Mutations in a minibinder designed against TnpV

A tryptophan near the N-terminus of the target, TnpV protein from Actinomycetes, marks a site where hydrophobic helical surfaces lie among acidic side chains. The starting design, an 88-residue minibinder, lays its fourth helix across this site. Nothing here was measured in the laboratory: all structures and effects on binding are computed.

Target sequence, possibly a single domain: MNQYGQLAKTYWRQHKPAAFAEIPDPEDFFSTLGETVASQVDQLTDHLAGPDRAGEGYLGKVGRLRMAKLQAEEAVLADLVYSSPPEETDQEDDEEPDPVWQLKQQWARRDRLEREQEERDRNAELDRDWRERTGQQQP

Starting binder sequence: SKEEKEKIVEKTFKGGLAYLKDKKAAGKLTVEDVAEELIPILKAVKGPDVDKESLLKLVERVKKEQKIENPLVIFLFLANFIKKLIRQ

A model of the two together, with the target as the first chain:
Amino acid sequence: MNQYGQLAKTYWRQHKPAAFAEIPDPEDFFSTLGETVASQVDQLTDHLAGPDRAGEGYLGKVGRLRMAKLQAEEAVLADLVYSSPPEETDQEDDEEPDPVWQLKQQWARRDRLEREQEERDRNAELDRDWRERTGQQQP
Amino acid sequence: SKEEKEKIVEKTFKGGLAYLKDKKAAGKLTVEDVAEELIPILKAVKGPDVDKESLLKLVERVKKEQKIENPLVIFLFLANFIKKLIRQ
Repeated sequence: MNQYGQLAKTYWRQHKPAAFAEIPDPEDFFSTLGETVASQVDQLTDHLAGPDRAGEGYLGKVGRLRMAKLQAEEAVLADLVYSSPPEETDQEDDEEPDPVWQLKQQWARRDRLEREQEERDRNAELDRDWRERTGQQQP
Repeated sequence: SKEEKEKIVEKTFKGGLAYLKDKKAAGKLTVEDVAEELIPILKAVKGPDVDKESLLKLVERVKKEQKIENPLVIFLFLANFIKKLIRQ
């Protein structure tokens, strides 16, 4: 996990605890988010820095690139990590989950049932193999 | 094989993420793009058949309930959930 991923994980744990709690695999999520931030920072840095400039010395180029990176980090982190609701939004949190959330639960149940069916099929195959092995061991 | 399924799912996820990152960089990323890129991941994990409209409603609900505005972050959030549907 890179520095942006660690920053994002700390920030979400402290300031977005409800969203943090809903993440099934936080290590994978924040590792991927961190890599995403890094790639977006690189792209935005290149855009903000622009092409090499005629007559620009080494220290001038270093300063331009560092400023571009700081600006890119601020923008990307604000967009991908710190983003809160942009303005005051009425909290309509007395609504029960609608059919969309029930569909999500149906996905979990359907996957569990499919896995249980595969497990039953595997157990039946093992039982058949055991009977064949037992029959072959009776000379 | 489960390991082969996990590799296919991860490849599909990374491809979708790269596509959405390019659209975001071009200033063209929408929540519909997120829903569209979630479909191949869901198919790769052999999850339930879900149409784009149902995924759009899920994307909008996550945005509202989890207070995640960025479509790219919503994609990462939902993809994390979908990837956990891999049977194990």

Each round is compared with the current lead, initially the starting design. Mutated residues always belong to the binder, and the residues they contact belong to the target.

Round 1. Arginine is put in place of Lys46, a loop residue that grazes the target's Glu114. Predicted affinity is essentially unchanged, and the mutation is dropped. The binder shifts, and Arg46 finds no lasting partner, suggesting that this position contributes little.

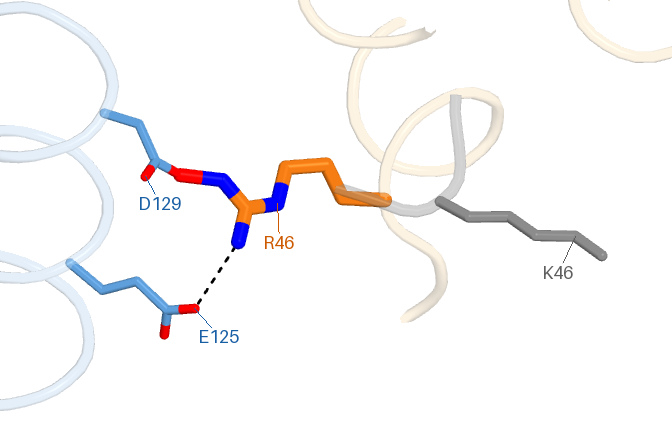
Arginine in place of Lys46 near target Glu125 and Asp129, with the old binder superposed on the new pose; in close-ups, old side chains are gray, new ones orange and target residues blue. The close-ups each come from a single predicted structure, whose polar contacts are dashed; the discussion ignores those that don't recur across predictions.

Round 2. The variant has glutamine in place of Leu55, tryptophan in place of Phe81 and glutamate in place of Arg87. Only Phe81, in helix 4, has steady contacts, with Pro24 and Lys104. Binding is expected to stay level, so the current lead stands. Trp81 keeps both partners, adds Trp107 and Ala108, and hydrogen-bonds to the Glu22 backbone, while Gln55 brushes Leu103. The added contacts do not explain the flat result.

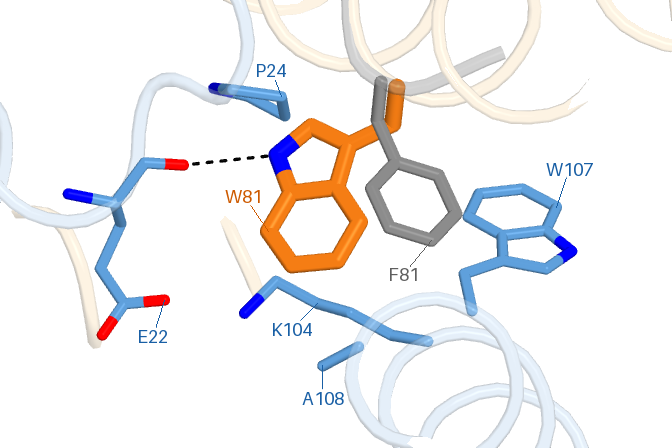
Tryptophan in place of Phe81, with target Glu22, Pro24, Lys104, Trp107 and Ala108.

Round 3. Glutamine goes in place of Lys24, which forms a salt bridge from helix 1 to Asp79. No appreciable change in affinity is predicted, and lysine stays. Gln24 hydrogen-bonds to Asp79 in a shifted pose, so a neutral donor may suffice here.

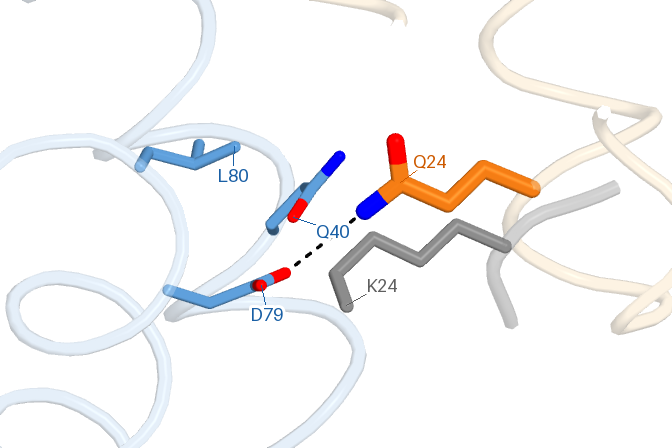
Glutamine in place of Lys24, with target Gln40, Asp79 and Leu80.

Round 4. This round puts threonine in place of Ser54, valine in place of Ile68 and tyrosine in place of Lys84. Ser54 has no steady partner, loop residue Ile68 rests on Trp12, and Lys84 lies against Pro24 and Asp25. The combination is expected to reduce affinity and is discarded. The shorter Val68 scarcely reaches Trp12, and Tyr84 retains only Pro24. Either loss could be responsible.

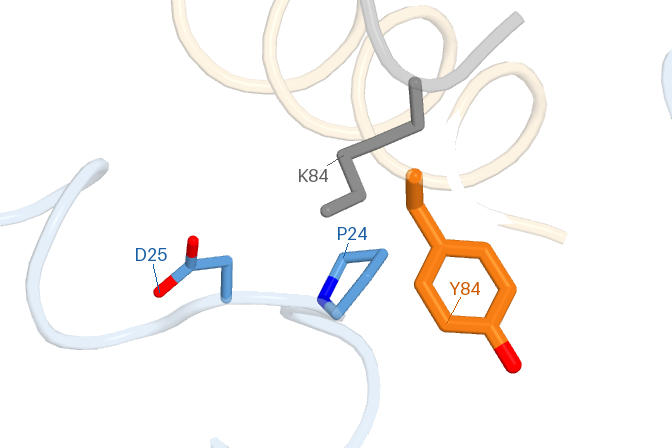
Tyrosine in place of Lys84, with target Pro24 and Asp25.

Round 5. Serine is tested in place of Asn80, a helix 4 residue that packs against Asp25 and Phe29 and hydrogen-bonds to Asp28 and the Asp25 backbone. The mutation is predicted to diminish binding, and asparagine is retained. Ser80 merely skims Pro24, and is probably too short to replace the amide's bonds and packing.

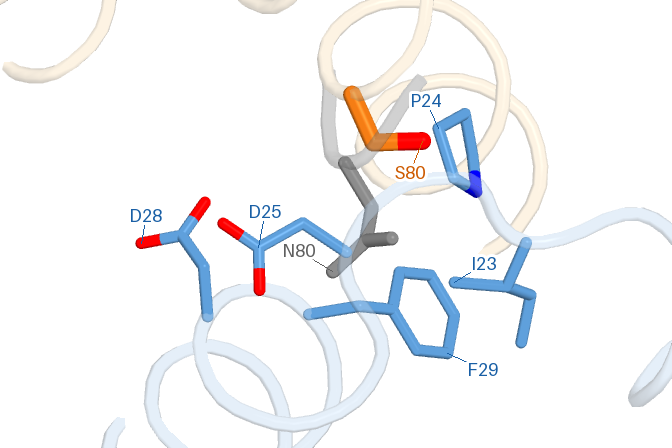
Serine in place of Asn80, with target Pro24, Asp25, Asp28 and Phe29.

Round 6. Isoleucine is put in place of Leu76, which meets Phe29 and Leu33 from helix 4. Predicted binding holds steady, as does the current lead. Ile76 keeps both contacts and adds Thr32; this hydrophobic patch appears to accept either shape.

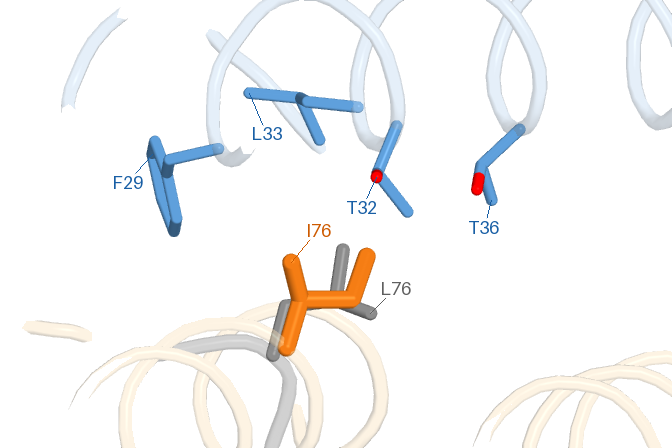
Isoleucine in place of Leu76, with target Phe29, Thr32, Leu33 and Thr36.

Round 7. The variant carries leucine in place of Ile68, isoleucine in place of Val73 and tryptophan in place of Phe81. Ile68 touches Trp12, Val73 touches Trp12 and Leu80, and Phe81 touches Pro24 and Lys104. Affinity is expected to be much the same, and none is adopted. Both aliphatic replacements keep their partners, which may explain the tolerance. Trp81 again bonds to the Glu22 backbone but no longer meets Lys104.

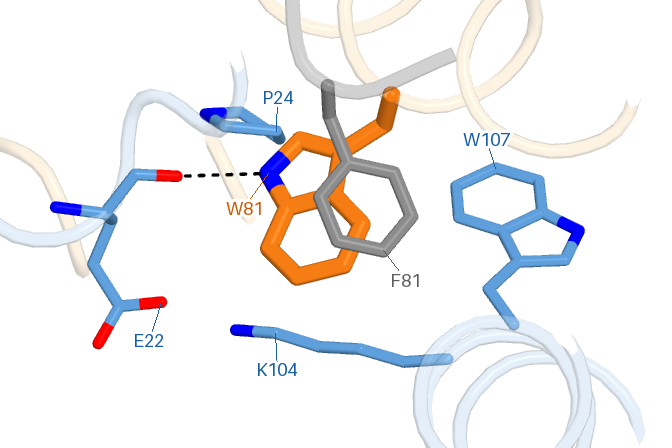
Tryptophan in place of Phe81, with target Glu22, Pro24, Lys104 and Trp107.

Round 8. Phenylalanine goes in place of Asn70, which sits just before helix 4, contacts Leu80 and hydrogen-bonds to the side chain and backbone of Asp79. This is expected to reduce affinity and is rejected. The binder shifts, leaving Phe70 against Asp79. A ring that cannot donate hydrogen bonds is probably a poor partner for that carboxylate.

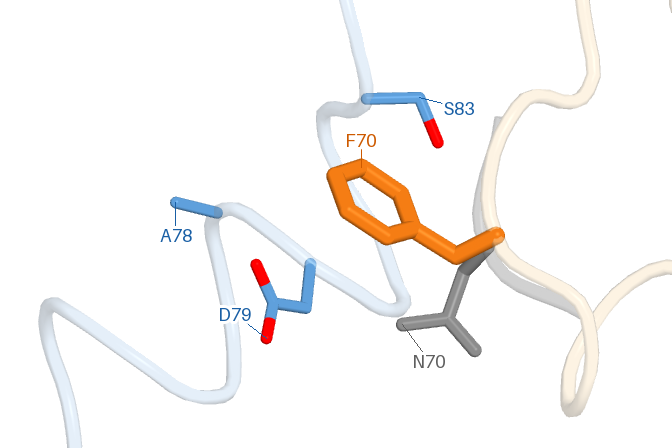
Phenylalanine in place of Asn70 near target Ala78, Asp79 and Ser83, with the old binder superposed on the new pose.

Round 9. Lysine is tested in place of Phe81, whose ring lies against Pro24 and Lys104. The mutation is predicted to boost binding, and the variant becomes the current lead. In a shifted pose, Lys81 keeps Pro24 and forms both a salt bridge and a backbone hydrogen bond with Glu22. Tryptophan made that backbone bond too, without a predicted gain, so charge pairing is the likelier explanation.

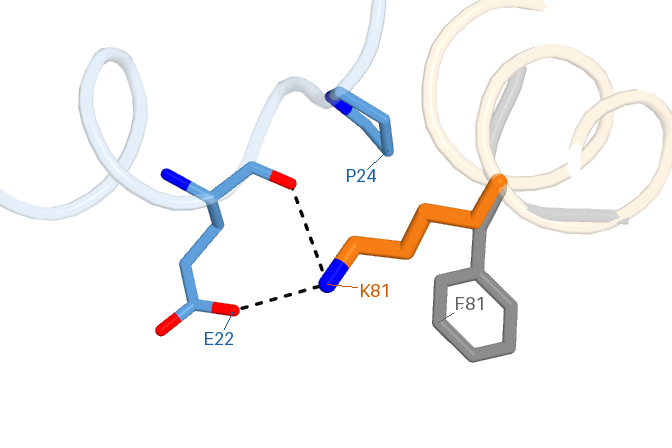
Lysine in place of Phe81 near target Glu22 and Pro24, with the old binder superposed on the new pose.

Round 10. Tyrosine is put in place of Phe77, which contacts Ala19, Glu22 and Ile23 from helix 4. Predicted affinity hardly moves, and phenylalanine stays. Tyr77 gives up Glu22, reaches Trp12 and Phe29, and hydrogen-bonds to the Ala19 backbone. Binder Lys81 loses its backbone bond to Glu22, perhaps offsetting those additions.

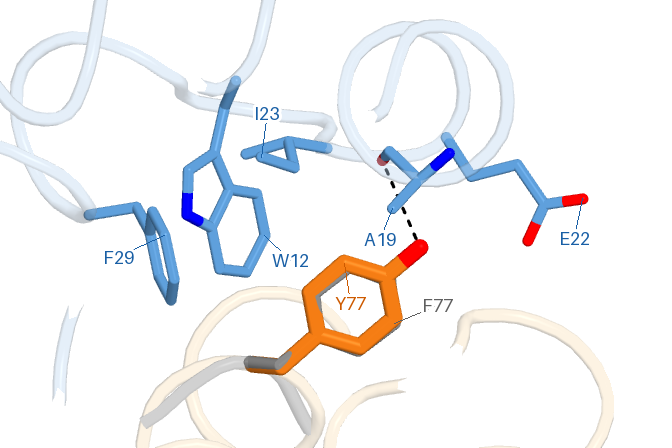
Tyrosine in place of Phe77 near target Trp12, Ala19, Ile23 and Phe29, with the old binder superposed on the new pose.

Round 11. This round puts serine in place of Asn70, methionine in place of Leu76 and leucine in place of Asn80. The asparagines hydrogen-bond to Asp79 and the Asp25 backbone, respectively, while Leu76 contacts Phe29 and Leu33. Together the mutations are predicted to diminish binding, and they are set aside. Met76 extends to Thr32 and Thr36, but Ser70 and Leu80 of the binder make neither hydrogen bond. Those losses are plausible causes, consistent with rounds 5 and 8.

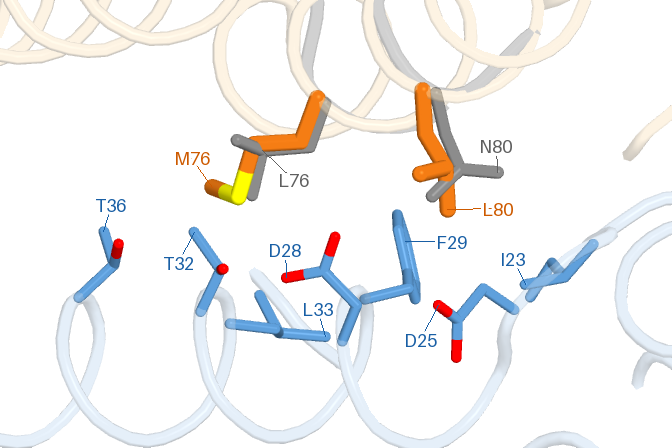
Leucine in place of Asn80 and methionine in place of Leu76 near target Asp25, Asp28, Phe29 and Leu33, with the old binder superposed on the new pose.

Round 12. The variant has isoleucine in place of Phe13, glutamine in place of Lys24 and methionine in place of Phe77. Phe13, in helix 1, rests on Thr32; Lys24 engages Gln40 and Asp79; Phe77 contacts Ala19, Glu22 and Ile23. The set is expected to reduce affinity and is not kept. Ile13 loses contact, Gln24 only brushes its partners, and Met77 moves to Trp12 and Phe29. Since Gln24 alone was tolerated earlier, removing the rings may matter more.

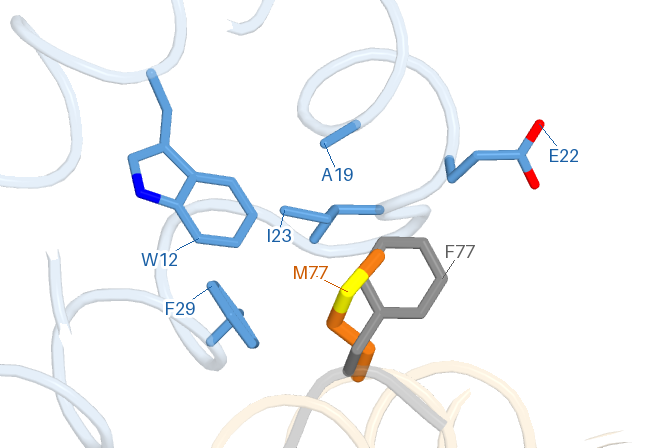
Methionine in place of Phe77 near target Trp12, Ala19, Ile23 and Phe29, with the old binder superposed on the new pose.

Round 13. Isoleucine goes in place of Glu32, tyrosine in place of Leu56 and phenylalanine in place of Val73. Only Val73 steadily contacts the target, at Trp12 and Leu80. The mutations are predicted to diminish binding sharply and are discarded. The complex cannot be modelled reliably, so new contacts are unknown. Phe73 may be too bulky, or the other mutations may disturb the binder's fold.

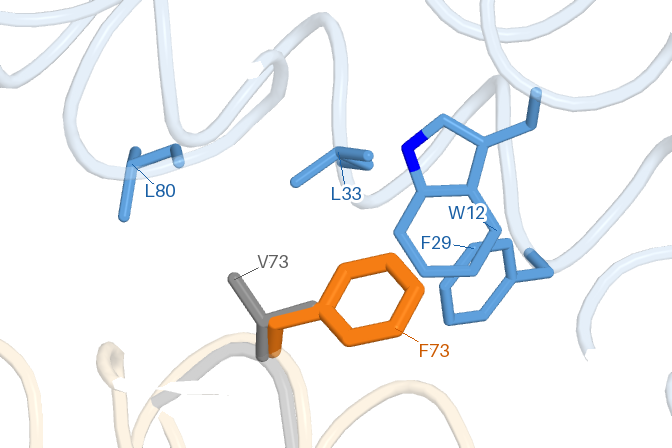
Phenylalanine in place of Val73 near target Trp12, Phe29, Leu33 and Leu80, with the variant superposed on the earlier design's pose.

Round 14. Helix 4 receives methionine in place of Leu76, tryptophan in place of Phe77 and arginine in place of Lys83. Leu76 contacts Phe29 and Leu33, Phe77 contacts Ala19, Glu22 and Ile23, and Lys83 pairs with Asp28. The combination is expected to enhance affinity and becomes the current lead. Met76 adds Thr32 and Thr36, Trp77 adds Trp12, Phe29 and a hydrogen bond to the Ala19 backbone, and Arg83 preserves the salt bridge. Fuller hydrophobic packing may help, but no mutation can be credited alone, and Tyr77 made similar contacts without a predicted gain.

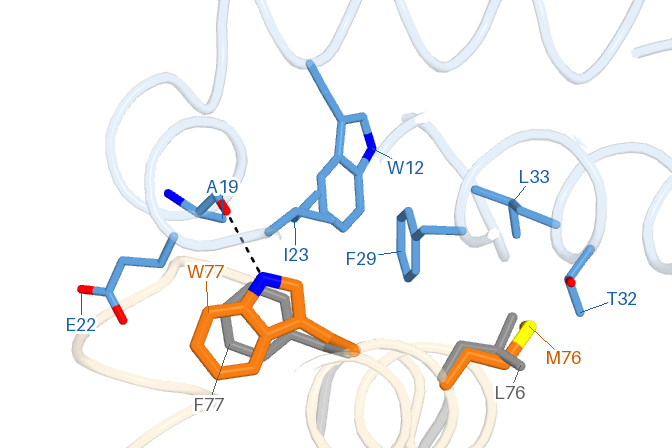
Tryptophan in place of Phe77 and methionine in place of Leu76 near target Trp12, Ala19, Phe29 and Leu33, with the old binder superposed on the new pose.

Round 15. This round puts phenylalanine in place of Gln66, histidine in place of Glu69 and leucine in place of Pro71. Gln66, in helix 3, hydrogen-bonds to Glu22 and the Ala19 backbone; Glu69 lies along Ser83, Ser84 and Pro85; Pro71 has no steady partner. The set is expected to reduce affinity greatly and is rejected. Phe66 packs against Ala18, Ala19 and Glu22 without hydrogen bonds, His69 keeps only Pro85, and binder Arg61 loses its salt bridge to Asp98. These losses may contribute, as may removing the proline that starts helix 4.

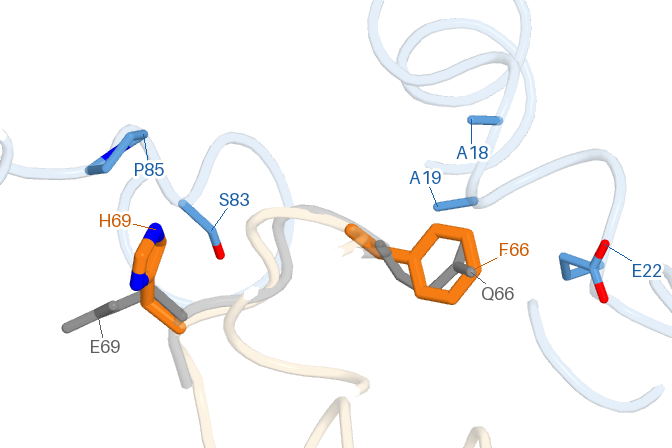
Phenylalanine in place of Gln66 and histidine in place of Glu69 near target Ala19, Glu22, Ser83 and Pro85, with the old binder superposed on the new pose.

Round 16. Alanine is tested in place of Lys7, a helix 1 residue without steady target contacts. Predicted binding is about the same, and lysine stays. The pose shifts, but Ala7 also has no partner, probably explaining the neutral result.

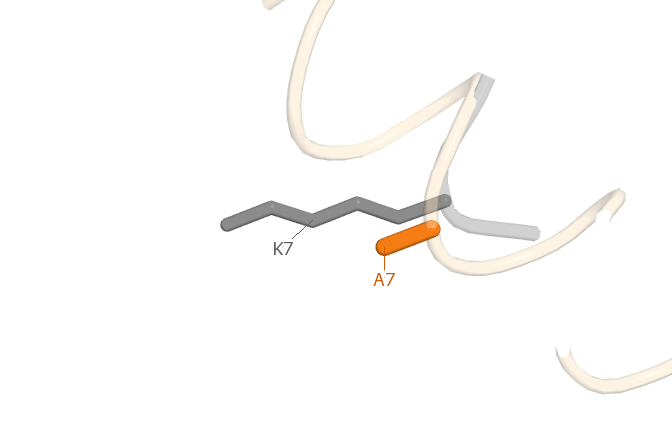
Alanine in place of Lys7, with no target residue close enough to draw.

The best design is that of round 14, carrying Met76, Trp77, Lys81 and Arg83. Its interface is modelled with confidence, and it is predicted to bind better than the starting design.

Final binder sequence: SKEEKEKIVEKTFKGGLAYLKDKKAAGKLTVEDVAEELIPILKAVKGPDVDKESLLKLVERVKKEQKIENPLVIFMWLANKIRKLIRQ

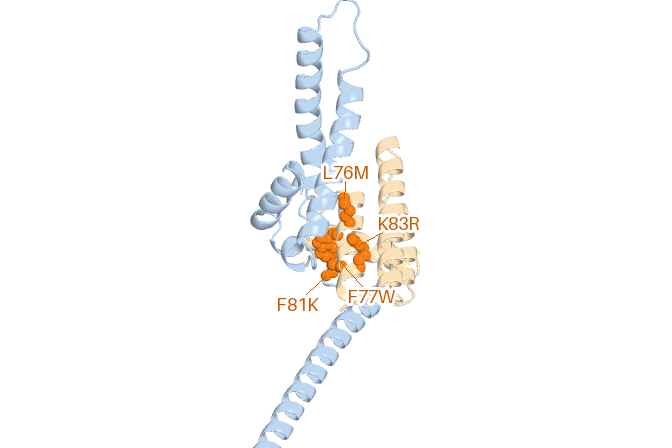
The final complex, with the target pale blue, the binder pale orange and side chains that differ from the start as orange spheres.

The predictions favor a hydrophobic center on and beside binder helix 4. That means modest aliphatic side chains at 68 and 73 against target Trp12, methionine or a similar residue at 76 against Phe29 and Leu33, and an aromatic at 77 among Trp12, Ala19, Ile23 and Phe29. Around this center, they favor positive charges and amides: binder Lys81, Arg83 and Lys84 facing target Glu22, Asp28 and Asp25, and binder Asn70, Asn80 and Gln66 bonding to target Asp79, Asp25 and Ala19, respectively.

The predictions argue most directly against replacing either asparagine. With less certainty, because the mutations came in groups, they also disfavor bulk at binder position 73, shortening Ile68, removing the rings at 13 and 77, and replacing Lys84 or the Gln66, Glu69 and Pro71 trio.